An antibody at this site has to satisfy several kinds of chemistry at once. A helix bearing small, greasy side chains ends in charged residues and runs into a glycine-rich loop, where the backbone itself is on offer. The surface belongs to an alpha/beta hydrolase from Mycobacteriaceae, and the binder is an antibody Fv. Every structure and verdict below is a model's prediction about the interface, and nothing has been measured in a lab.

The target sequence: VPCLPRLGASSHAEELGVDAGRLAVVGDSAGGSLAAGVALAARDRGGPAICAQVLLYPGLDRDMSAPSITLLADAPMLSRDDIEYLHSLADTGTDPYLVPAYATDLSGLPPTIVVTAGCDPIRDWGERYAERLRDTGVQTTCTRYPGMYHGFLMRSEATARARVAIAEVGGLLRAKFDNPLRF

The starting antibody: VH: QVQLVQSGGGLVQPGGSLRVSCAASGFTLSDYSMDWVRQAPGKGFEWVGRSRSEEYGYTTEYAASVRGRFTISRHTSEDLLYLELNTVKTEDTAVYFCARAILILFGGFLFPGPFDIWGQGTMVTVSS VL: DIQMTQSPSSVSASVGDRVIITCRASQGVYKYLAWYQQKPGRAPRLLIYDASTLQSGVPSRFSGRGSGTEFTLTINSLQPEDFATYYCQQDYLITLTFGGGTKVEIK

A model of the two together, with the target as the first chain:
């Protein structure tokens, strides 16, 4: 049964699916954190049966000591100062559903696709999360797109890099829907 | 006004089968995650299982102690929830409650919380 | 499974007393802890969820505190209708587990 994913992601988690039992969650930036939180909550507490998660330059952590934060502090589209301001707006406590990096166990989560932008201060948060997922046996694809800024998939431009990224994510999702994995 | 009314139950021999029913009134059953919880005489509570809402395909989860022996199902048009107890054991003797989980919105999805509405309970006695 | 341990198992108290009931989880459950009241022959009644959030219709003399592994239920001024058994329940993981109960009896 074919399922064509939609990648018009927002700052909120979105549902992608072919039928009621085969749903993928997709999110970009803060929406990526929400998507990962939904996947964790679904594993732990019930709710939707999630078969894949797609995390686009996701805001999964609050660790300001990550090297990309310093190295790319003045990046266009999202800066260190922007991140500090956004953190000041919310008290997440230690809740792993609000800050997925705080989860101590990532086993049993669905197959995951992570996209990072090479010139993004939060790049290392996404890549660290992907590494942790792999360490627990979750099938995880993580692709850094060099030269790209935070949010590059949301721009309605015809750049070759953005088109390639969308096609690659779409292909990976199609493969997962056509060949369901146990996890 | 909002209530869960249970029926069925009674005496059953070990290895036998029994069905307990739970009827909802004052709310739409298909919108909610619904659970079964049991209480052995003079004891505390043990969670038995869950049926998710219609939005999530009525999928089910079971406690290890009953998995493979009990089945939760629904009559979609009549707002009824069922628990089928099969291959019962003496340790299954308990009052069985159906319960409605509160709805918690997170990330645009609804998740079940604790139980705000309980049925009155149905006694199931497993004895030879 | 997450083991929930309540203490005390029973308490004798008079109307007007402050009663404190403790619930301990064998591993962290963050804030995902509920409290129920049950009278003999009756179904339980939800009092508190998310550790400290009072359910609609529950008197303000009931309060909950805690996070992680340690939680308390407080009845600030015990009323005649509060003599009952109280249970905690974690709802952090789908394999839901309950404490063994605390019976509050009239002195």
């Amino acid at each position: 049964v074919p399922c064509l994913p939609r990648l018009g992601a927002s700052s909120h988690a979105e549902e992608l699916g072919v039928d009621a039992g085969r749903l993928a969650v997709v999110g970009d930036s803060a929406g990526g954190s929400l998507a990962a939180g939904v996947a964790l909550a679904a594993r732990d507490r019930g709710g939707p049966a999630i078969c894949a998660q797609v995390l686009l330059y996701p805001g999964l952590d609050r660790d300001m000591s990550a090297p990309s934060i310093t190295l790319l502090a003045d990046a266009p589209m999202l800066s260190r100062d922007d991140i500090e301001y956004l953190h000041s707006l919310a008290d997440t406590g230690t809740d792993p559903y609000l800050v997925p990096a705080y989860a101590t166990d990532l086993s049993g989560l669905p197959p995951t696709i992570v996209v990072t932008a090479g010139c993004d201060p939060i790049r290392d948060w996404g890549e660290r999360y992907a590494e942790r997922l792999r360490d627990t046996g979750v099938q995880t694809t993580c692709t850094r797109y060099p030269g790209m800024y935070h949010g590059f998939l949301m721009r309605s431009e015809a750049t070759a890099r953005a088109r390639v990224a969308i096609a690659e994510v779409g292909g990976l999702l199609r493969a997962k829907f056509d060949n369901p994995l146990r996890f | 006004q909002v209530q869960l009314v249970q029926s069925g139950g009674g005496l059953v021999q070990p290895g036998g089968s029994l069905r307990v029913s739970c009827a909802a009134s004052g709310f739409t059953l298909s919108d909610y995650s619904m659970d079964w919880v049991r209480q052995a005489p003079g004891k505390g509570f043990e969670w038995v299982g869950r049926s998710r809402s219609e939005e999530y395909g009525y999928t089910t989860e079971y406690a290890a102690s009953v998995r493979g022996r009990f089945t939760i199902s629904r009559h979609t048009s009549e707002d009824l929830l069922y628990l089928e107890l099969n291959t019962v054991k003496t340790e299954d003797t308990a009052v069985y409650f159906c319960a409605r989980a509160i709805l918690i919105l997170f990330g645009g999805f609804l998740f079940p919380g604790p139980f705000d509405i309980w049925g009155q309970g149905t006694m199931v006695t497993v004895s030879s | 499974d997450i083991q929930m341990t309540q203490s005390p198992s029973s308490v004798s108290a008079s109307v007007g007393d402050r009663v404190i009931i403790t619930c301990r989880a064998s591993q962290g459950v963050y804030k995902y802890l509920a409290w129920y009241q049950q009278k003999p022959g009756r179904a339980p009644r939800l009092l508190i969820y998310d550790a400290s959030t009072l359910q609609s219709g529950v008197p303000s003399r009931f309060s909950g505190r805690g996070s992680g592994t340690e939680f308390t239920l407080t009845i600030n001024s015990l009323q005649p209708e509060d003599f009952a058994t109280y249970y905690c329940q974690q709802d952090y993981l789908i394999t839901l587990t309950f404490g063994g109960g605390t019976k509050v009896e009239i002195k």

Binder residues are marked heavy or light and numbered sequentially along each chain, and unmarked residues belong to the target. Each candidate is built on the incumbent, the best design so far, and compared with it.

Q: Light Y32, in CDR-L1, rests against R45 and Y97 and hydrogen-bonds to D95. Does predicted binding get worse or better with light Y32F?

A: Worse, most likely. Phenylalanine keeps the ring contacts but has no hydroxyl to offer D95, which suggests that the polar tip is useful here.

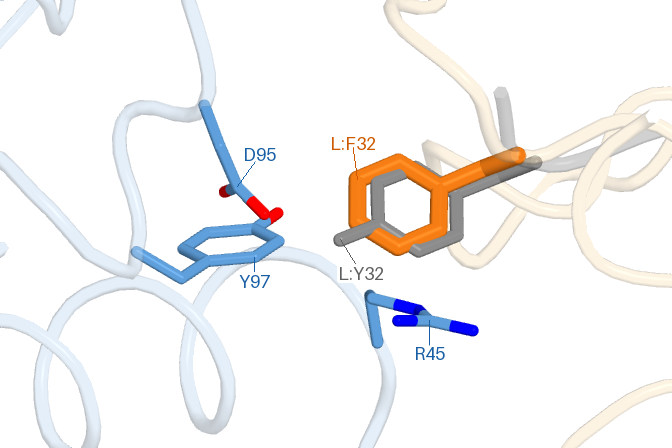
Light Y32F with target R45, D95 and Y97, showing the old side chain in gray, the new one in orange and the target in blue. Dashes in these pictures mark polar contacts in a single prediction; the text follows the consensus of the predictions, so the two can differ.

Q: Heavy F106, in CDR-H3, covers G37, V38, Y97 and L98, while light D91, in CDR-L3, holds R45 by a salt bridge and a backbone hydrogen bond. Suppose heavy F106E and light D91A were present. Would the model expect a poorer binder?

A: Yes, a far poorer one, with no reliable placement on the target. Putting charge on a greasy patch and removing a salt bridge could each be responsible.

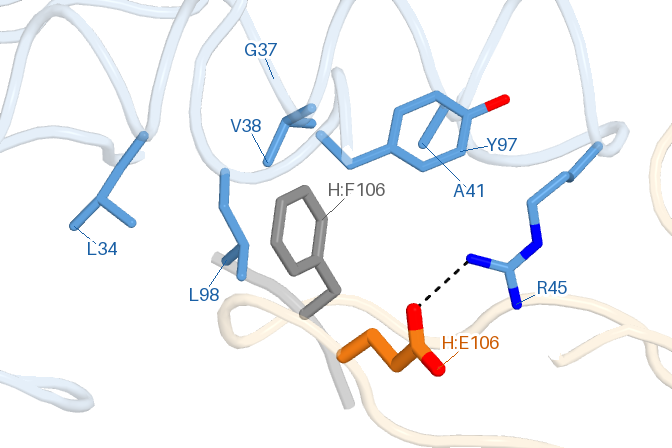
Heavy F106E with target L34, G37, V38, Y97 and L98.

Q: In CDR-H3, heavy G107 grazes A13 and V38, and heavy G113 grazes R45. Is a candidate with heavy G107S and G113Y predicted to be stronger or weaker than the incumbent?

A: Much weaker, and the model cannot settle on a pose. Such faint contacts explain little, but the loop may need glycine's flexibility or small size at one or both positions.

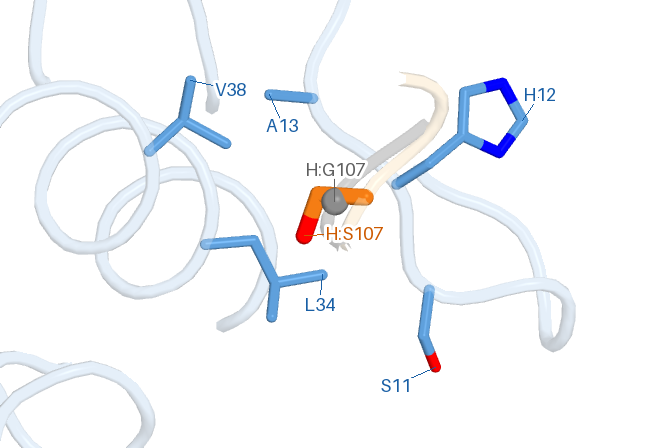
Heavy G107S with target A13, L34 and V38.

Q: Heavy F106 lies across G37, V38, Y97 and L98, and heavy G107 brushes A13 and V38. Does modelled binding get worse or better with heavy F106I and G107K?

A: Much worse, most likely, as no convincing complex emerges. Isoleucine lacks the ring's broad face, and lysine brings bulk and charge next to V38. Either might be the problem.

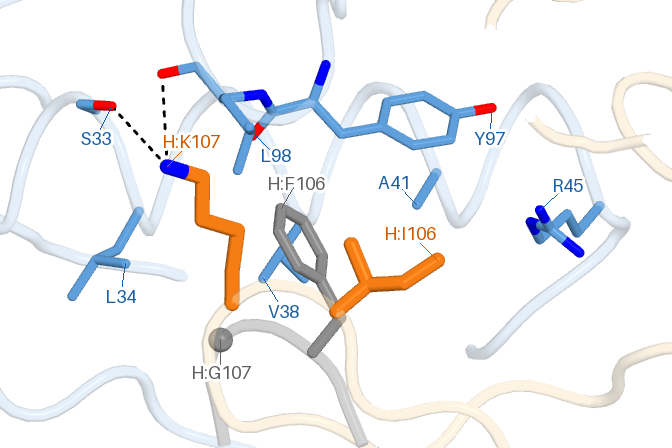
Heavy F106I and G107K with target L34, V38, A41, Y97 and L98.

Q: Light Y30, in CDR-L1, leans on T94 and P96. With light Y30L, would predicted binding be poorer?

A: No, better, and this candidate becomes the incumbent. Leucine keeps P96 and lets go of T94. Elsewhere, heavy F106 trades L98 for A41, light I94 reaches G46, and heavy R50 loses its hydrogen bond to the R45 backbone. A compact hydrophobe may suit the proline better, though the contacts do not clearly explain the gain.

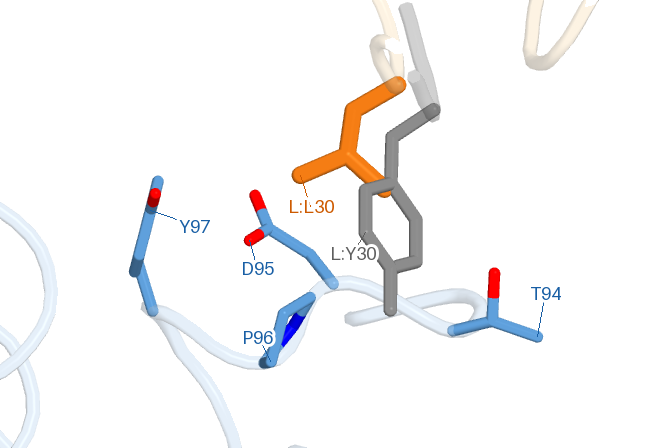
Light Y30L with target T94, P96 and Y97.

Q: Light Y32 sits against R45 and Y97. Light I94, in CDR-L3, lies along D44, R45 and G46, with a backbone-to-backbone hydrogen bond to D44. Is the candidate with light Y32E and I94K expected to be stronger or weaker?

A: Far weaker. Lysine preserves the isoleucine's contacts, and glutamate forms a salt bridge with R45 but abandons Y97. Light L30 also slips off P96. The missing ring is a plausible cause, although the lysine may contribute.

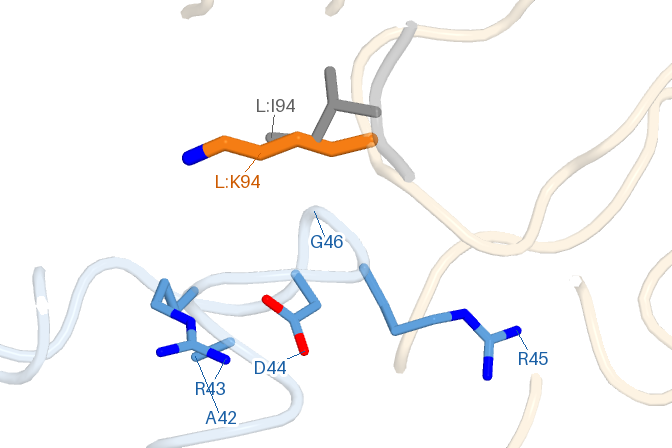
Light I94K with target D44, R45 and G46.

Q: Light Y32 contacts both R45 and Y97. Does predicted binding get worse or better with light Y32D alone?

A: Much worse, most likely. Aspartate pairs with R45, but the ring's packing is gone, light L30 leaves P96, and light D91 loses its backbone hydrogen bond to R45. A salt bridge here seems a poor exchange for an aromatic face.

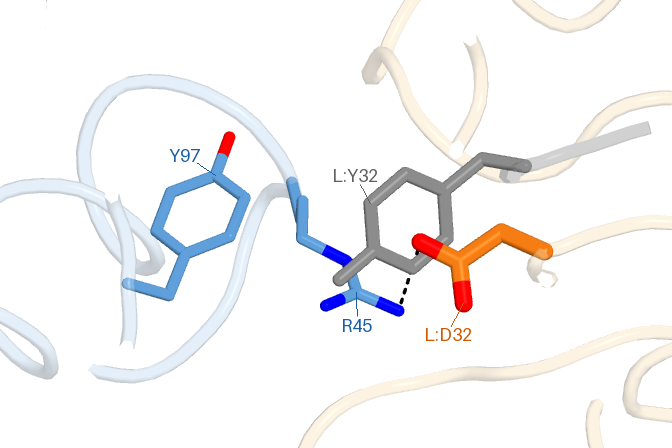
Light Y32D with target R45 and Y97.

Q: Heavy Y56, in CDR-H2, rests on G47 and P48. Suppose heavy Y56N were present. Would the model expect a poorer binder?

A: No, one about as good as before, so the incumbent stays. Asparagine only skims those residues, while light L30 picks up Y97. This ring appears dispensable.

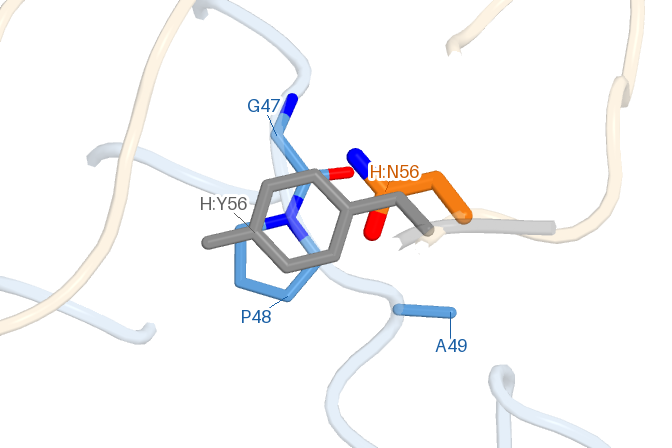
Heavy Y56N with target G47, P48 and A49.

Q: Light Y32 has its ring against R45 and Y97. Is the light Y32I candidate predicted to be stronger or weaker than the incumbent?

A: Far weaker, with no dependable pose. Greasiness alone is apparently not enough. Phenylalanine costs less than isoleucine or the acids, which points to a need for a flat ring beside the arginine and tyrosine.

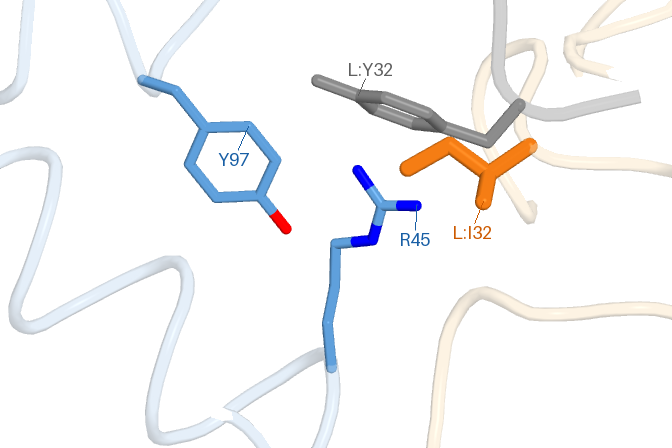
Light Y32I with target R45 and Y97.

Q: Heavy Y56 touches G47 and P48, and heavy G107 just reaches V38. Does computed binding get worse or better with heavy Y56R and G107H?

A: Much worse, most likely. Arginine keeps P48 and histidine presses against L34 and V38, but heavy F106 loses G37 and heavy F111 loses G46. Histidine may be crowding the loop, since every candidate that replaces heavy G107 fares badly, though none changes it alone.

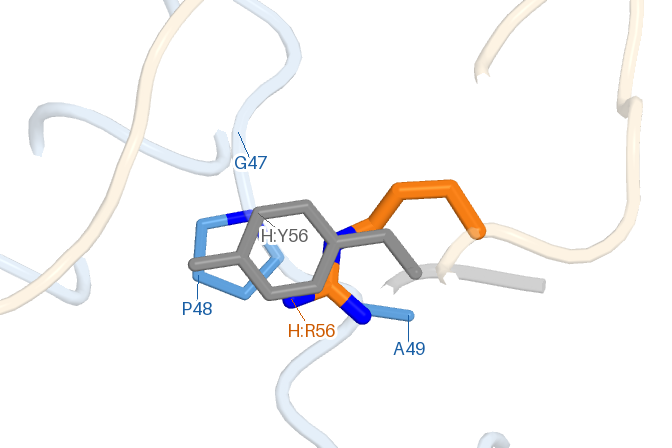
Heavy Y56R with target G47, P48 and A49.

Q: Heavy F109, in CDR-H3, nestles among L23, V25, V38 and P48. With heavy F109L, would predicted binding be poorer?

A: Yes, poorer. Leucine keeps most of those neighbors but swaps V25 for E15. The smaller side chain probably fills this hydrophobic hollow less completely.

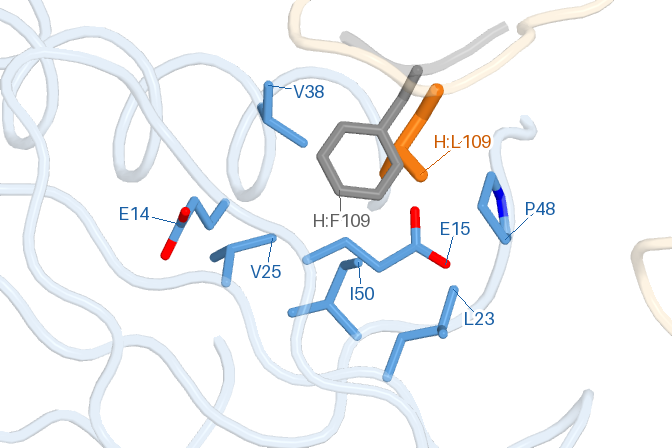
Heavy F109L with target E15, L23, V25, V38 and P48.

Q: Light D91 grips R45 through a salt bridge and a backbone hydrogen bond. Is the light D91G candidate expected to be stronger or weaker?

A: Much weaker, and the model cannot place it with confidence. Glycine removes the countercharge and may loosen the loop. The carboxylate looks like an anchor, which also fits the result for the candidate containing light D91A.

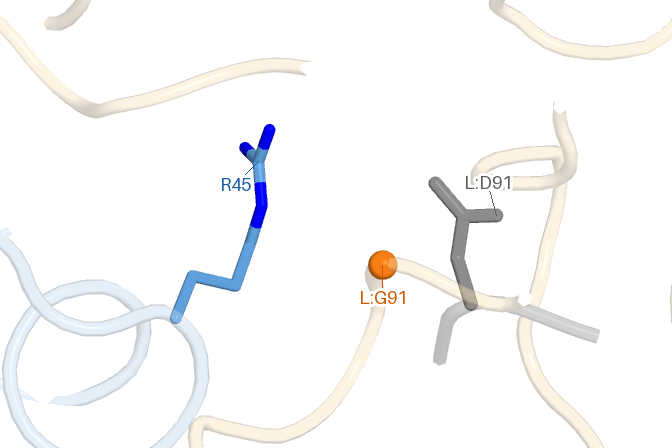
Light D91G with target R45.

Q: Heavy F111, in CDR-H3, spans A41, A42, G46, G47 and P48. Does predicted binding get worse or better with heavy F111L?

A: Far worse, most likely, with no credible docking. Alanines and glycines leave a shallow surface close to the backbone, which a flat ring can presumably cover better than branched leucine.

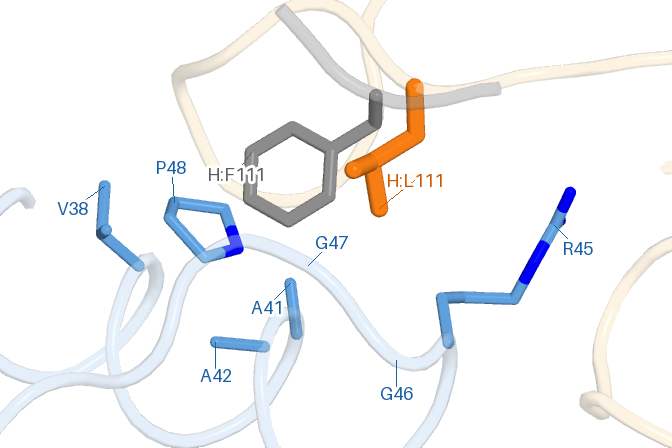
Heavy F111L with target A41, A42, G46, G47 and P48.

Q: Heavy S33, in CDR-H1, has no consistent contact with the target, and heavy Y56 lies on G47 and P48. Suppose heavy S33F and Y56N were present. Would the model expect a poorer binder?

A: No, a better one, and both mutations enter the incumbent. The new phenylalanine settles on G47, asparagine skims G47, P48 and A49, and heavy P112 gains a backbone hydrogen bond to R45. Since heavy Y56N alone is about neutral, the gain probably comes from the new ring covering the glycine.

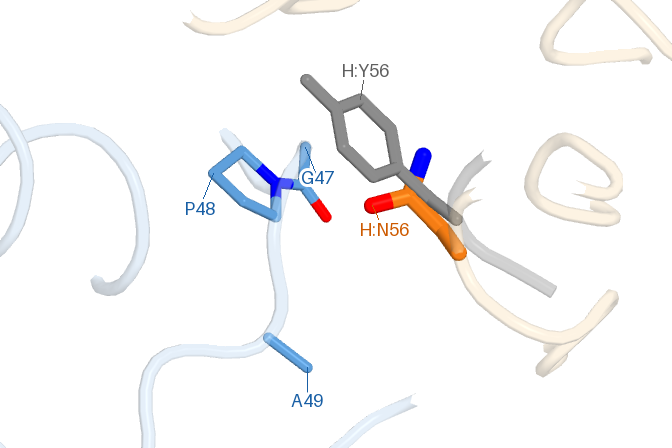
Heavy Y56N with target G47, P48 and A49.

Q: Heavy F106 now covers L34, G37, V38, A41 and Y97, while heavy F109 meets E15, V25, V38 and P48. Is a candidate with heavy F106L and F109I predicted to be stronger or weaker?

A: Far weaker. Leucine merely brushes V38 and A41, isoleucine retains just P48, and heavy P112 loses its hydrogen bond. The mutations cannot be separated, but these smaller side chains seem unable to span the hydrophobic surface.

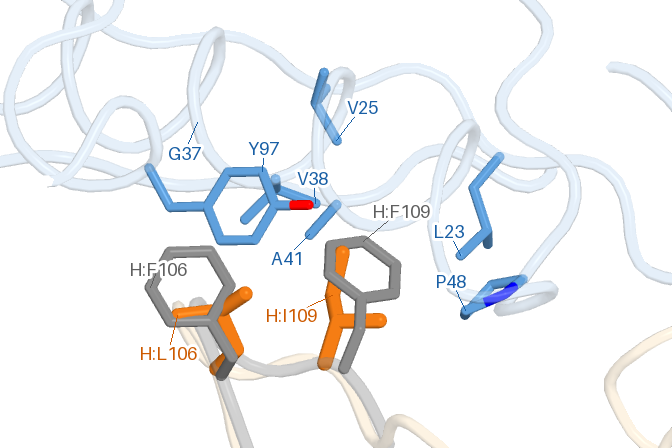
Heavy F106L and F109I with target V25, G37, V38, A41, P48 and Y97.

Q: Heavy I104, in CDR-H3, makes glancing contact with R45, as light Y92, in CDR-L3, does with D44, R45 and Y97. Does modelled binding get worse or better with heavy I104E and light Y92K?

A: Better, most likely, and the pair joins the incumbent. Glutamate forms a salt bridge with R45, while lysine forms one with D44 and lies against Y97. Adding complementary charges where little packing is at stake probably helps, though neither mutation can be credited alone.

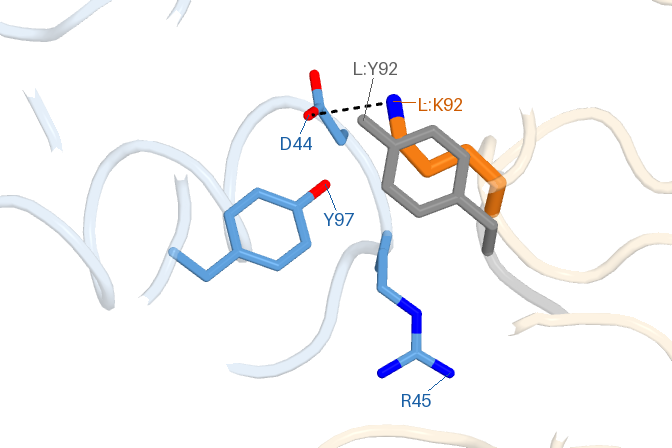
Light Y92K with target D44, R45 and Y97.

Q: Heavy F33 sits on G47. With heavy F33G, would predicted binding be poorer?

A: Yes, far poorer, and no trustworthy pose remains. Losing the cover over G47 may be part of it, but earlier incumbents dock with serine here. Glycine may also unsettle CDR-H1, or the ring may matter more now that heavy Y56 is gone.

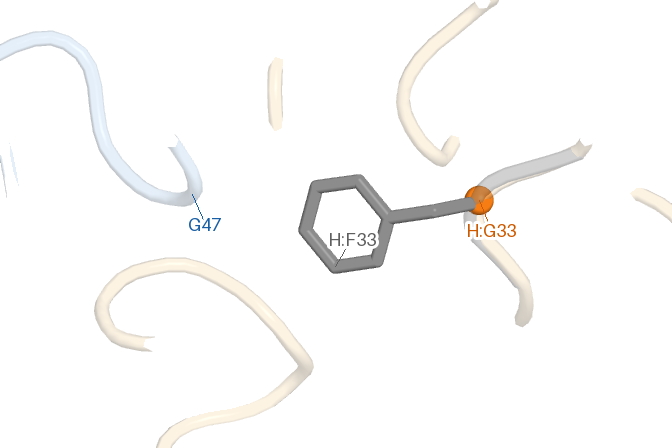
Heavy F33G overlaid on the earlier design's pose, with target G47.

The best design overall carries heavy S33F, Y56N and I104E with light Y30L and Y92K. It is predicted to bind far better than the starting antibody, and the model is confident in its interface.

Its sequence: VH: QVQLVQSGGGLVQPGGSLRVSCAASGFTLSDYFMDWVRQAPGKGFEWVGRSRSEENGYTTEYAASVRGRFTISRHTSEDLLYLELNTVKTEDTAVYFCARAILELFGGFLFPGPFDIWGQGTMVTVSS VL: DIQMTQSPSSVSASVGDRVIITCRASQGVLKYLAWYQQKPGRAPRLLIYDASTLQSGVPSRFSGRGSGTEFTLTINSLQPEDFATYYCQQDKLITLTFGGGTKVEIK

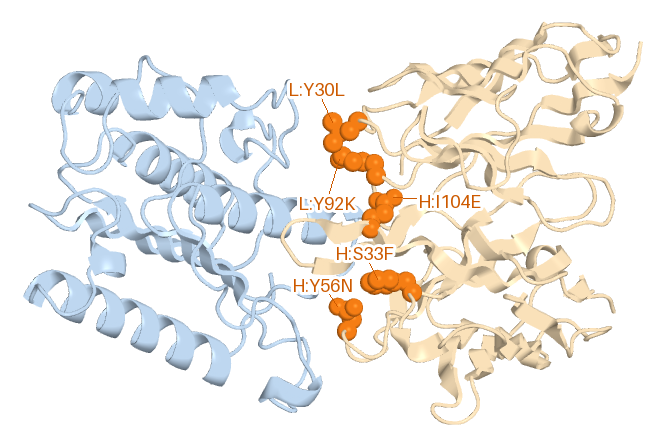
The final complex, with the target in pale blue, the binder in pale orange and the side chains that differ from the start as orange spheres.

For this target, the predictions favor broad aromatic coverage beside well-placed charges. That means phenylalanine at heavy 106 over the helix and Y97, at heavy 109 against V25, V38 and P48, at heavy 111 where the helix meets the loop, and at heavy 33 over G47. Light 32 prefers tyrosine against R45 and Y97, light 30 does well with leucine on P96, and heavy 56 can do without its ring.

Among the charges, the predictions favor aspartate at light 91 facing R45, supported by the combination of glutamate at heavy 104 for R45 and lysine at light 92 for D44. Backbone hydrogen bonds from heavy P112 to R45, light I94 to D44 and heavy R52 to G47 complete the modelled grip. The changes to avoid are shrinking the central rings to aliphatic side chains, trading light Y32 for an acid, removing the light D91 carboxylate and, more tentatively, replacing the glycines at heavy 107 and 113.